# Nanobody variants against an ASCH domain-containing protein

Target, an ASCH domain-containing protein from Chlamydomonadales: MSEPSTTEGAAAAPPAPGGAAPRPPLFRDSSLMPTYLELIRSGAKTVEGRIRAGKWADVIPGDTFRFVSTTDAGVSVCCRATSVRQYDSFRAMLEGEGLQACLPGVSEVAQGVEVYRSIPGYREREAAEGVVAVGLQLLPPQEEEEGQEEQ

Starting nanobody, numbered sequentially along its chain: DVQLVESGGGLVQPGGSLRLSCAASGFTNIYTVLGWFRQAPGKEREFIGAIFILLGKTYYADSEQGRFTISRDNSKNTLYLQMNSLRPEDTAVYYCAKFRPSPDSKLEASSVDYWGQGTLVTVSS

Predicted complex (target, then binder):
Amino acid sequence: MSEPSTTEGAAAAPPAPGGAAPRPPLFRDSSLMPTYLELIRSGAKTVEGRIRAGKWADVIPGDTFRFVSTTDAGVSVCCRATSVRQYDSFRAMLEGEGLQACLPGVSEVAQGVEVYRSIPGYREREAAEGVVAVGLQLLPPQEEEEGQEEQ
Amino acid sequence: DVQLVESGGGLVQPGGSLRLSCAASGFTNIYTVLGWFRQAPGKEREFIGAIFILLGKTYYADSEQGRFTISRDNSKNTLYLQMNSLRPEDTAVYYCAKFRPSPDSKLEASSVDYWGQGTLVTVSS
């Protein structure tokens, strides 16, 4: 399938708004529960998986994210998207990206699929909209501040 | 198949301590988040705090004043709420809760999948 070669295919993810040339990278806010932030900060979680909808349908490599804790607005981590790959299902994503990269601590792909499908609405939307895998590079605090200042 | 059964409520004098227990079972998602809420008469359910089972890390409401501690005994699948320095305004029904498994949800009542039946704590002299 496309997993071994999707790094180049991920660079060809859905076009940026407005045309043929890739758009400039965007700085985006998002939120995560604090334990997911800790998994990202430690390097255990390197891939974010989402339904391919809303802002997640528009991500390109180079975009940056500030993931703000849902329980403490003063806690965040910043990441750069290093890859963007599309899959028809969470199973395909977990097999292609690696189970631990997406869901540290889950021991079987089937369990990982159920983690995503237990999110309200995701089971139906997985089939209808597909999924996106965004590779994450943790940014140091100085790049986090610079990114915020440029917004 | 999710079962949340609270125990340990009762009457306690101001300044006292009480430990609530919640037997929690029947979930297969290791990214499960469990928590405690309370509901005083005439008020909405108020979040106290939560624990993320995978990492054992706890999170408390901003209004929490450090008097309550959440812990879990993995060997017994039991969630605890240790309440110290109790005050009459702590009188409420205390609920064990299991949150809907969403990585970007807020910890609030609308994000709860399952509630226990509750245990009454009365703080009165």

All structures and effects on binding described here come from computational prediction, not laboratory measurement.

## The CDR1 loop

Problem: The starting design is the first template, and its Ile30 rests against target Gly105 and Val106. True or false: with alanine in place of Ile30, predicted binding falls below the template's.

Solution: False; it is predicted to bind about as well. Ala30 has no lasting contact with the target, suggesting that the isoleucine's packing adds little. The template stays.

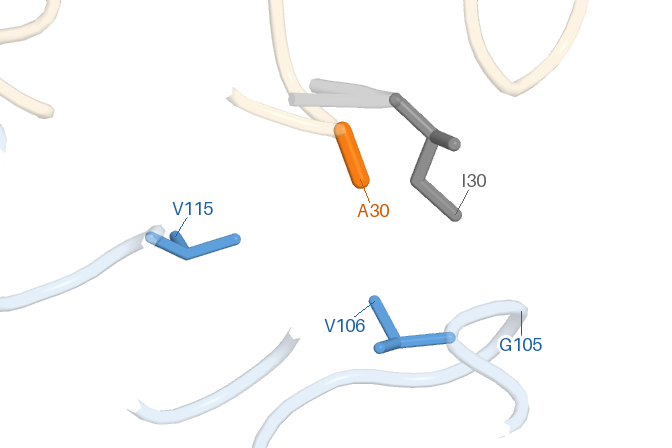
Alanine (orange) in place of binder Ile30 (gray), with target Gly105, Val106 and Val115 (blue). In every panel, a dashed line is a polar contact in that particular model; the description keeps to bonds found in a majority of the models.

Problem: Binder Tyr31 sits among target Tyr36, Leu39, Leu103 and Val106 and hydrogen-bonds to the Pro104 backbone. Which label fits aspartate in place of Tyr31: beneficial, detrimental or neutral?

Solution: Strongly detrimental, by prediction. The variant cannot be placed on the target with confidence. A short, charged side chain probably suits this largely hydrophobic patch poorly.

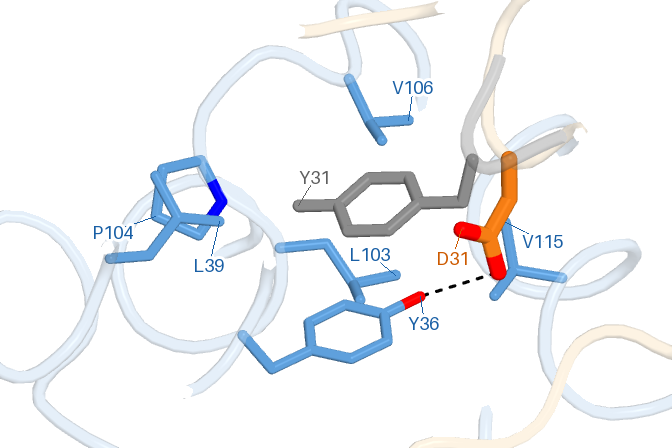
Aspartate in place of binder Tyr31, with target Tyr36, Leu39, Leu103 and Pro104.

Problem: How would you rate asparagine in place of Tyr31, facing the same patch: helps, hurts or neutral?

Solution: It hurts predicted binding badly, and again no reliable arrangement emerges. Asparagine is uncharged, so aspartate's charge is unlikely to be the whole explanation; both mutations remove the ring.

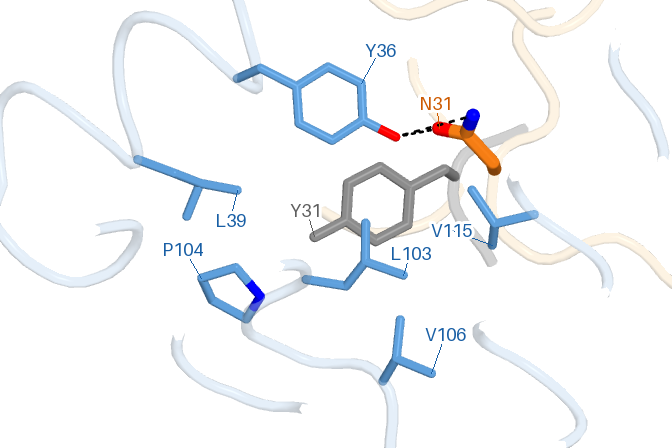
Asparagine in place of binder Tyr31, with target Tyr36, Leu39, Pro104 and Val106.

Problem: If we put hydrophobic methionine in place of Tyr31 at that patch, should we expect the binder to improve?

Solution: No, expect a steep decline. Met31 touches only target Tyr36 and loses the hydrogen bond. Hydrophobicity alone seems insufficient without tyrosine's shape and hydroxyl.

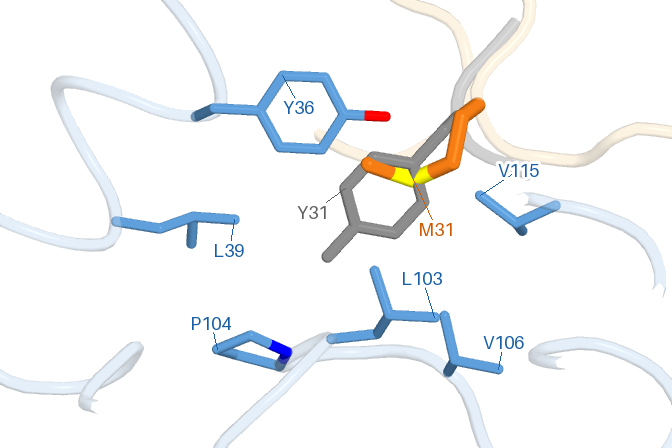
Methionine in place of binder Tyr31, with target Tyr36, Leu39, Leu103 and Val106.

Problem: What does glycine in place of Tyr31, removing the side chain from the patch entirely, do to binding?

Solution: It greatly weakens predicted binding and leaves the binder's placement uncertain. Lost packing is a likely cause, perhaps compounded by a looser loop. The template keeps Tyr31.

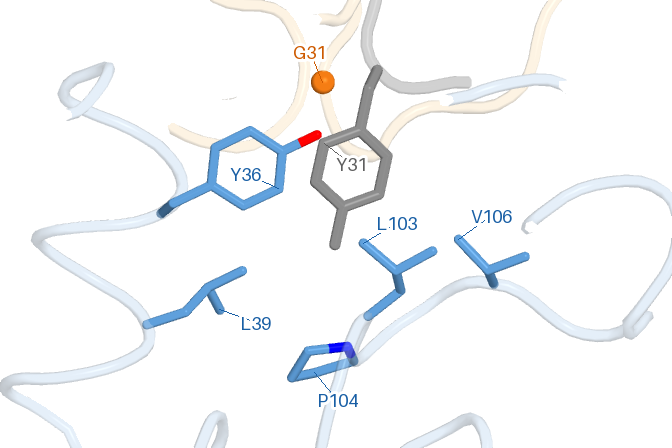
Glycine in place of binder Tyr31, with target Tyr36, Leu39, Leu103, Pro104 and Val106.

## Across CDR1 and CDR2

Problem: Binder Tyr59, in CDR2, lies against Pro34 and Thr35 of a target helix. True or false: with tryptophan in place of Tyr59, the variant is expected to bind less well than the template.

Solution: False; predicted binding is about the same, and the template stays. Trp59 keeps both contacts, so either ring seems adequate. Elsewhere, binder Tyr31 gains target Val115, binder Leu54 takes over from Ile30 at target Gly105, and binder Lys57 loses its salt bridge with target Glu38.

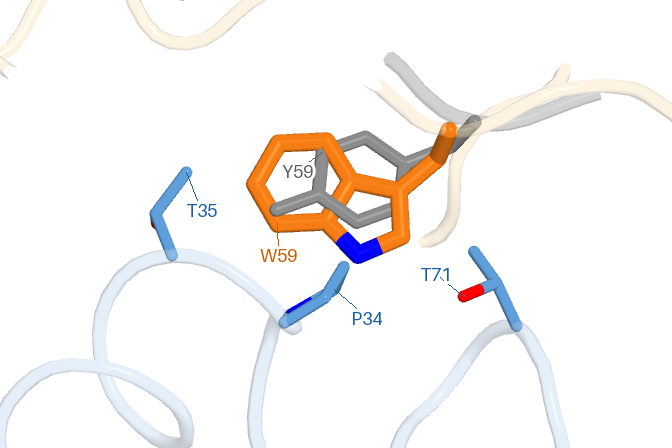
Tryptophan in place of binder Tyr59, with target Pro34, Thr35 and Thr71.

Problem: Binder Asn29, in CDR1, touches target Val115. Is proline in place of Asn29 best labelled beneficial, detrimental or neutral?

Solution: Detrimental in the prediction, so it is not kept. Pro29 makes no stable contact, and the interface shifts. Binder Leu55, Tyr59 and Pro101 gain contacts, while Ile30 leaves target Val106, Phe52 leaves target Thr35, and Lys57 loses its salt bridge. Proline's constrained backbone may reshape the loop and alter how the binder sits.

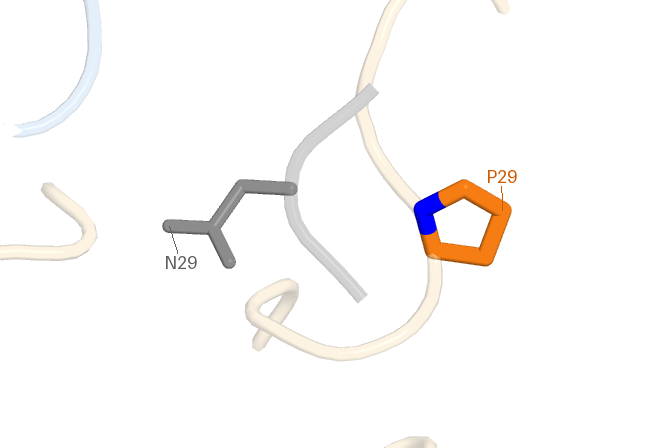
Proline in place of binder Asn29, with the old binder superimposed on the new pose.

Problem: Binder Tyr31 fills the patch around target Leu39 and hydrogen-bonds to Pro104. Does tryptophan in place of Tyr31 help, hurt or rate as neutral?

Solution: It hurts predicted binding, though less than the smaller replacements, and Tyr31 stays. Trp31 retains the packing partners and hydrogen bond and adds packing with target Pro104 and Val115. These contacts do not explain the decline; the bulkier ring may fit less comfortably.

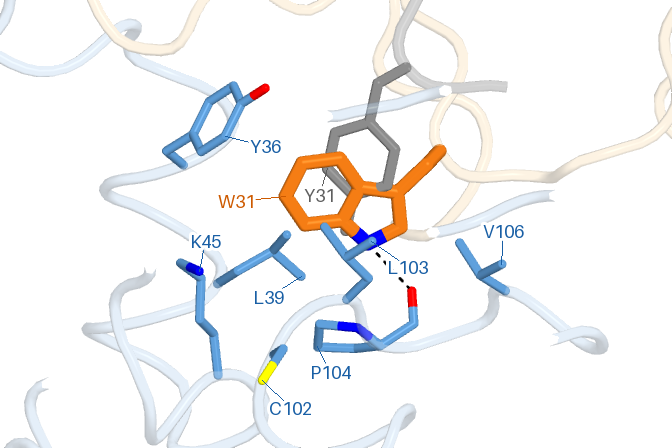
Tryptophan in place of binder Tyr31, with target Tyr36, Leu39, Leu103, Pro104 and Val106.

Problem: Binder Ile30 meets the target loop at Gly105 and Val106. With tryptophan in place of Ile30, should we expect an improvement?

Solution: No, expect a decline. Trp30 leaves those residues to lie against target Gln111 and hydrogen-bond with it. Alanine gives up the same contacts harmlessly, so the added bulk is the likelier cause. The template keeps Ile30.

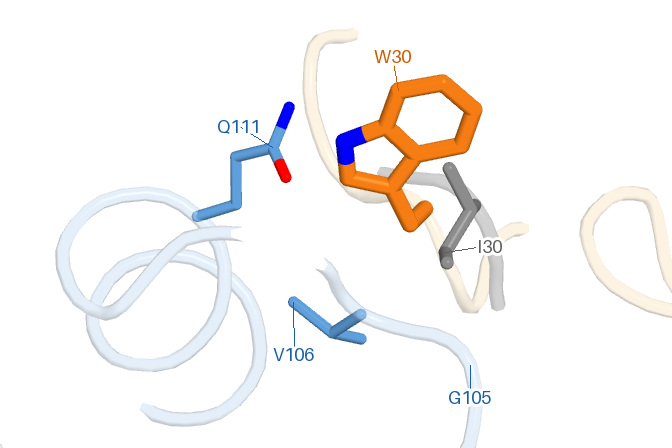
Tryptophan in place of binder Ile30, with target Gly105, Val106 and Gln111.

Problem: Binder Leu54, in CDR2, only grazes target Pro104 and Gly105. What does tyrosine in place of Leu54 do to binding?

Solution: It strengthens predicted binding, and this variant becomes the template. Tyr54 reaches target Thr35, while binder Phe52 moves from Thr35 to target Thr71. Binder Leu55 gains target Pro34, and binder Tyr31 gains a hydrogen bond to the target's Leu103 backbone, although the Lys57 salt bridge is lost. The longer aromatic side chain probably fills spare room beside the helix and helps its neighbours settle.

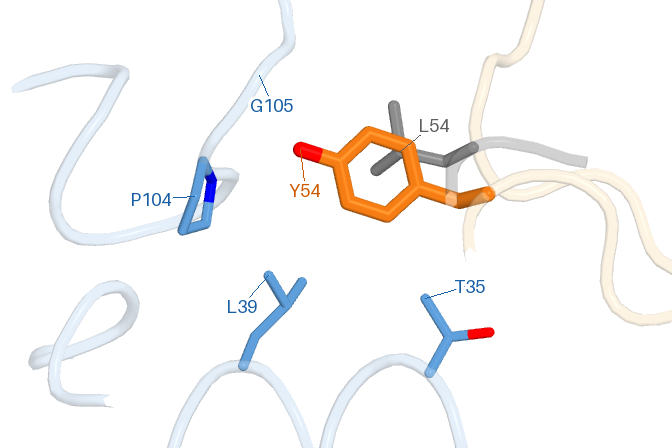
Tyrosine in place of binder Leu54, with target Thr35, Leu39, Pro104 and Gly105.

## The CDR3 loop

Problem: In the Tyr54 template, the backbone of binder Pro101 hydrogen-bonds to target Tyr36. True or false: glycine in place of Pro101 lowers predicted binding.

Solution: False; modelled binding is much the same, and the template stays. Gly101 keeps the backbone bond, which may be why the proline ring is dispensable. Binder Ile30, Tyr31 and Phe52 lose some contact with the target at little apparent cost.

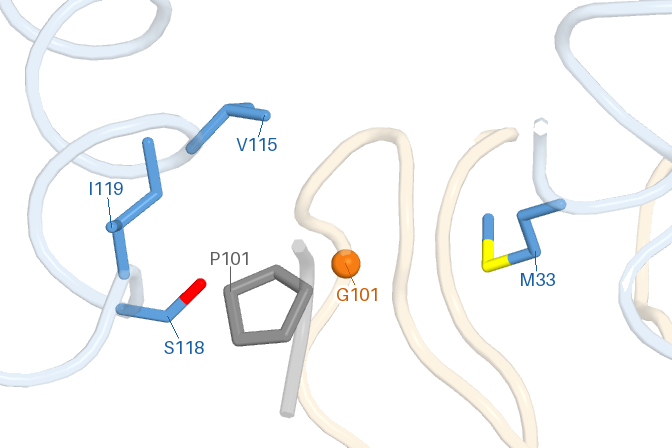
Glycine in place of binder Pro101, with target Met33, Val115, Ser118 and Ile119.

Problem: At the same spot beside target Tyr36, which label suits tyrosine in place of Pro101: beneficial, detrimental or neutral?

Solution: Neutral, as computed, so Pro101 stays. Tyr101 hydrogen-bonds to target Tyr36 and lies against Met33, Val115 and Ile119, and binder Pro103 also reaches Ile119. Why the added contacts bring no benefit is unclear.

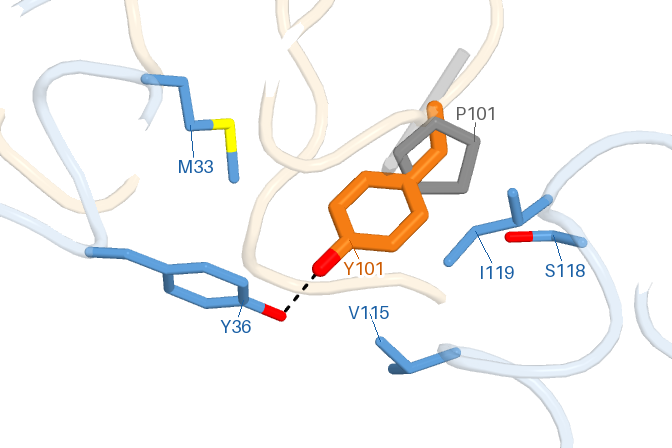
Tyrosine in place of binder Pro101, with target Met33, Tyr36, Val115 and Ile119.

Problem: Binder Arg100 leans on Pro120 in a target loop. How would you rate glutamate in place of Arg100: helps, hurts or neutral?

Solution: It helps predicted binding and joins Tyr54 in the template. Glu100 still touches Pro120, and binder Pro101 loses its bond to target Tyr36, so the contacts do not account for the gain. Reversing the charge may improve longer-range electrostatics.

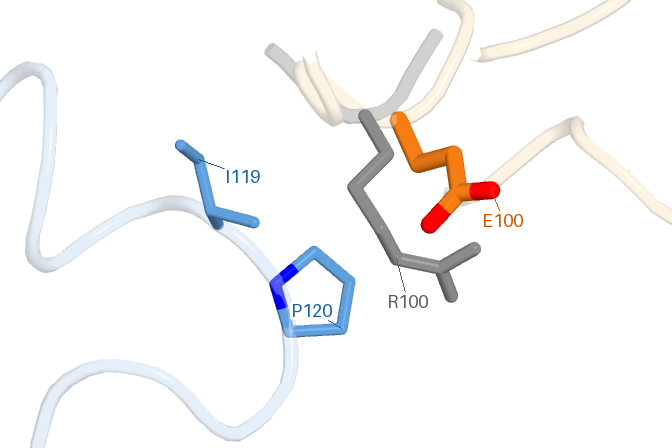
Glutamate in place of binder Arg100, with target Ile119 and Pro120.

Problem: Binder Pro103 touches target Tyr36 and Arg50 and shares a backbone-to-backbone hydrogen bond with Met33. If we introduce phenylalanine in place of Pro103, should we expect the binder to improve?

Solution: Yes, improvement is expected, and the mutation enters the template. Phe103 keeps those interactions and also reaches target Leu32, Tyr116, Ile119 and Tyr122. Its ring probably fills a hydrophobic, aromatic-lined pocket too deep for proline. Meanwhile, binder Tyr54 shifts from target Thr35 to Leu39.

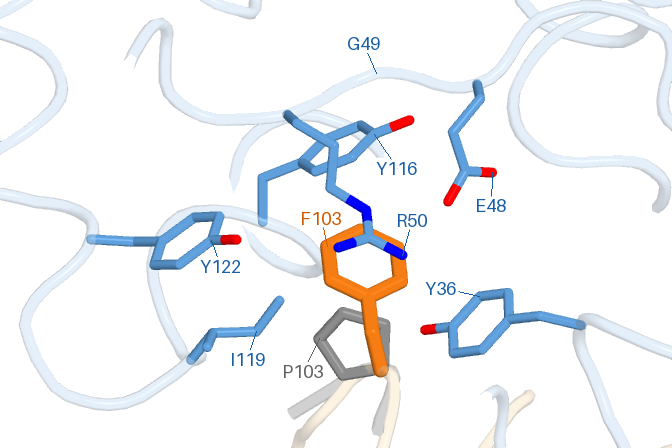
Phenylalanine in place of binder Pro103, with target Tyr36, Arg50, Tyr116, Ile119 and Tyr122.

## The flank of CDR2

Problem: Binder Thr58 has no consistent contact with the target. What does alanine in place of Thr58 do to binding?

Solution: Nothing notable; predicted binding holds steady, and the template stays. Ala58 does not engage the target either, which likely explains the indifference.

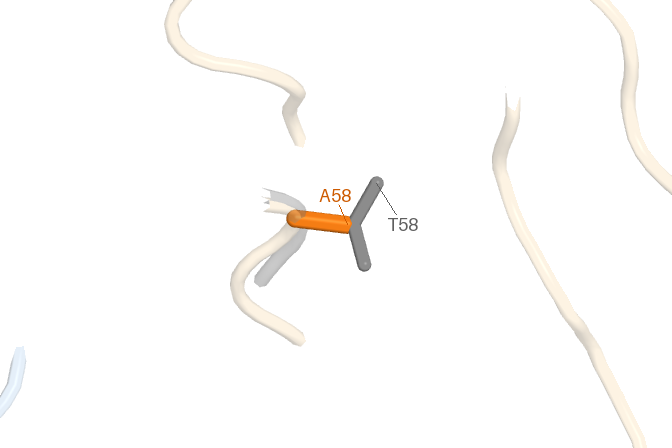
Alanine in place of binder Thr58, with no target residue near enough to show.

## The whole interface

The best design carries tyrosine in place of Leu54, glutamate in place of Arg100 and phenylalanine in place of Pro103. It is predicted to bind far better than the starting nanobody, and its interface is modelled with confidence.

Its sequence: DVQLVESGGGLVQPGGSLRLSCAASGFTNIYTVLGWFRQAPGKEREFIGAIFIYLGKTYYADSEQGRFTISRDNSKNTLYLQMNSLRPEDTAVYYCAKFEPSFDSKLEASSVDYWGQGTLVTVSS

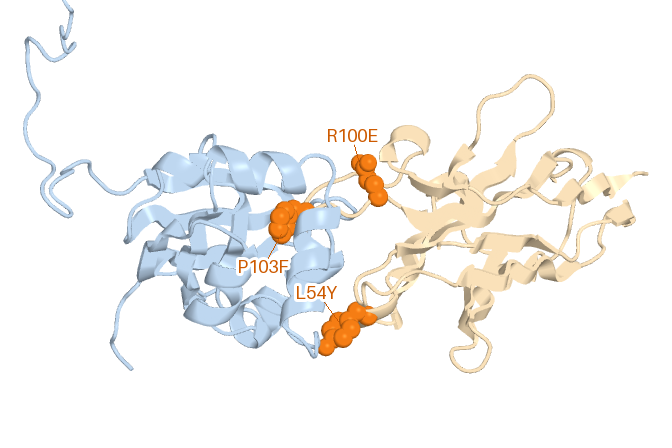
The final complex, with the target pale blue, the binder pale orange, and binder Tyr54, Glu100 and Phe103 as orange spheres.

The predictions favor well-fitted aromatic side chains on this target's hydrophobic surfaces. Binder position 31 prefers tyrosine over every replacement tried: in the best design it covers the patch around target Tyr36, Leu39 and Val106 and hydrogen-bonds to the backbones of Leu103 and Pro104. Binder position 54 favors tyrosine beside target Leu39 and Gly105. Binder position 103 favors phenylalanine reaching toward target Tyr116, Ile119 and Tyr122, with its backbone bonded to Met33. At binder position 100, acidic glutamate is preferred to basic arginine, for uncertain reasons.

The predictions argue against non-aromatic residues at binder position 31, tryptophan at 30 or 31, and proline at 29. They tolerate alanine at 30 or 58, tryptophan at 59, and glycine or tyrosine at 101, but reward none of them. A larger side chain appears to pay only where the target has suitable room for it, and extra contacts alone do not ensure stronger predicted binding.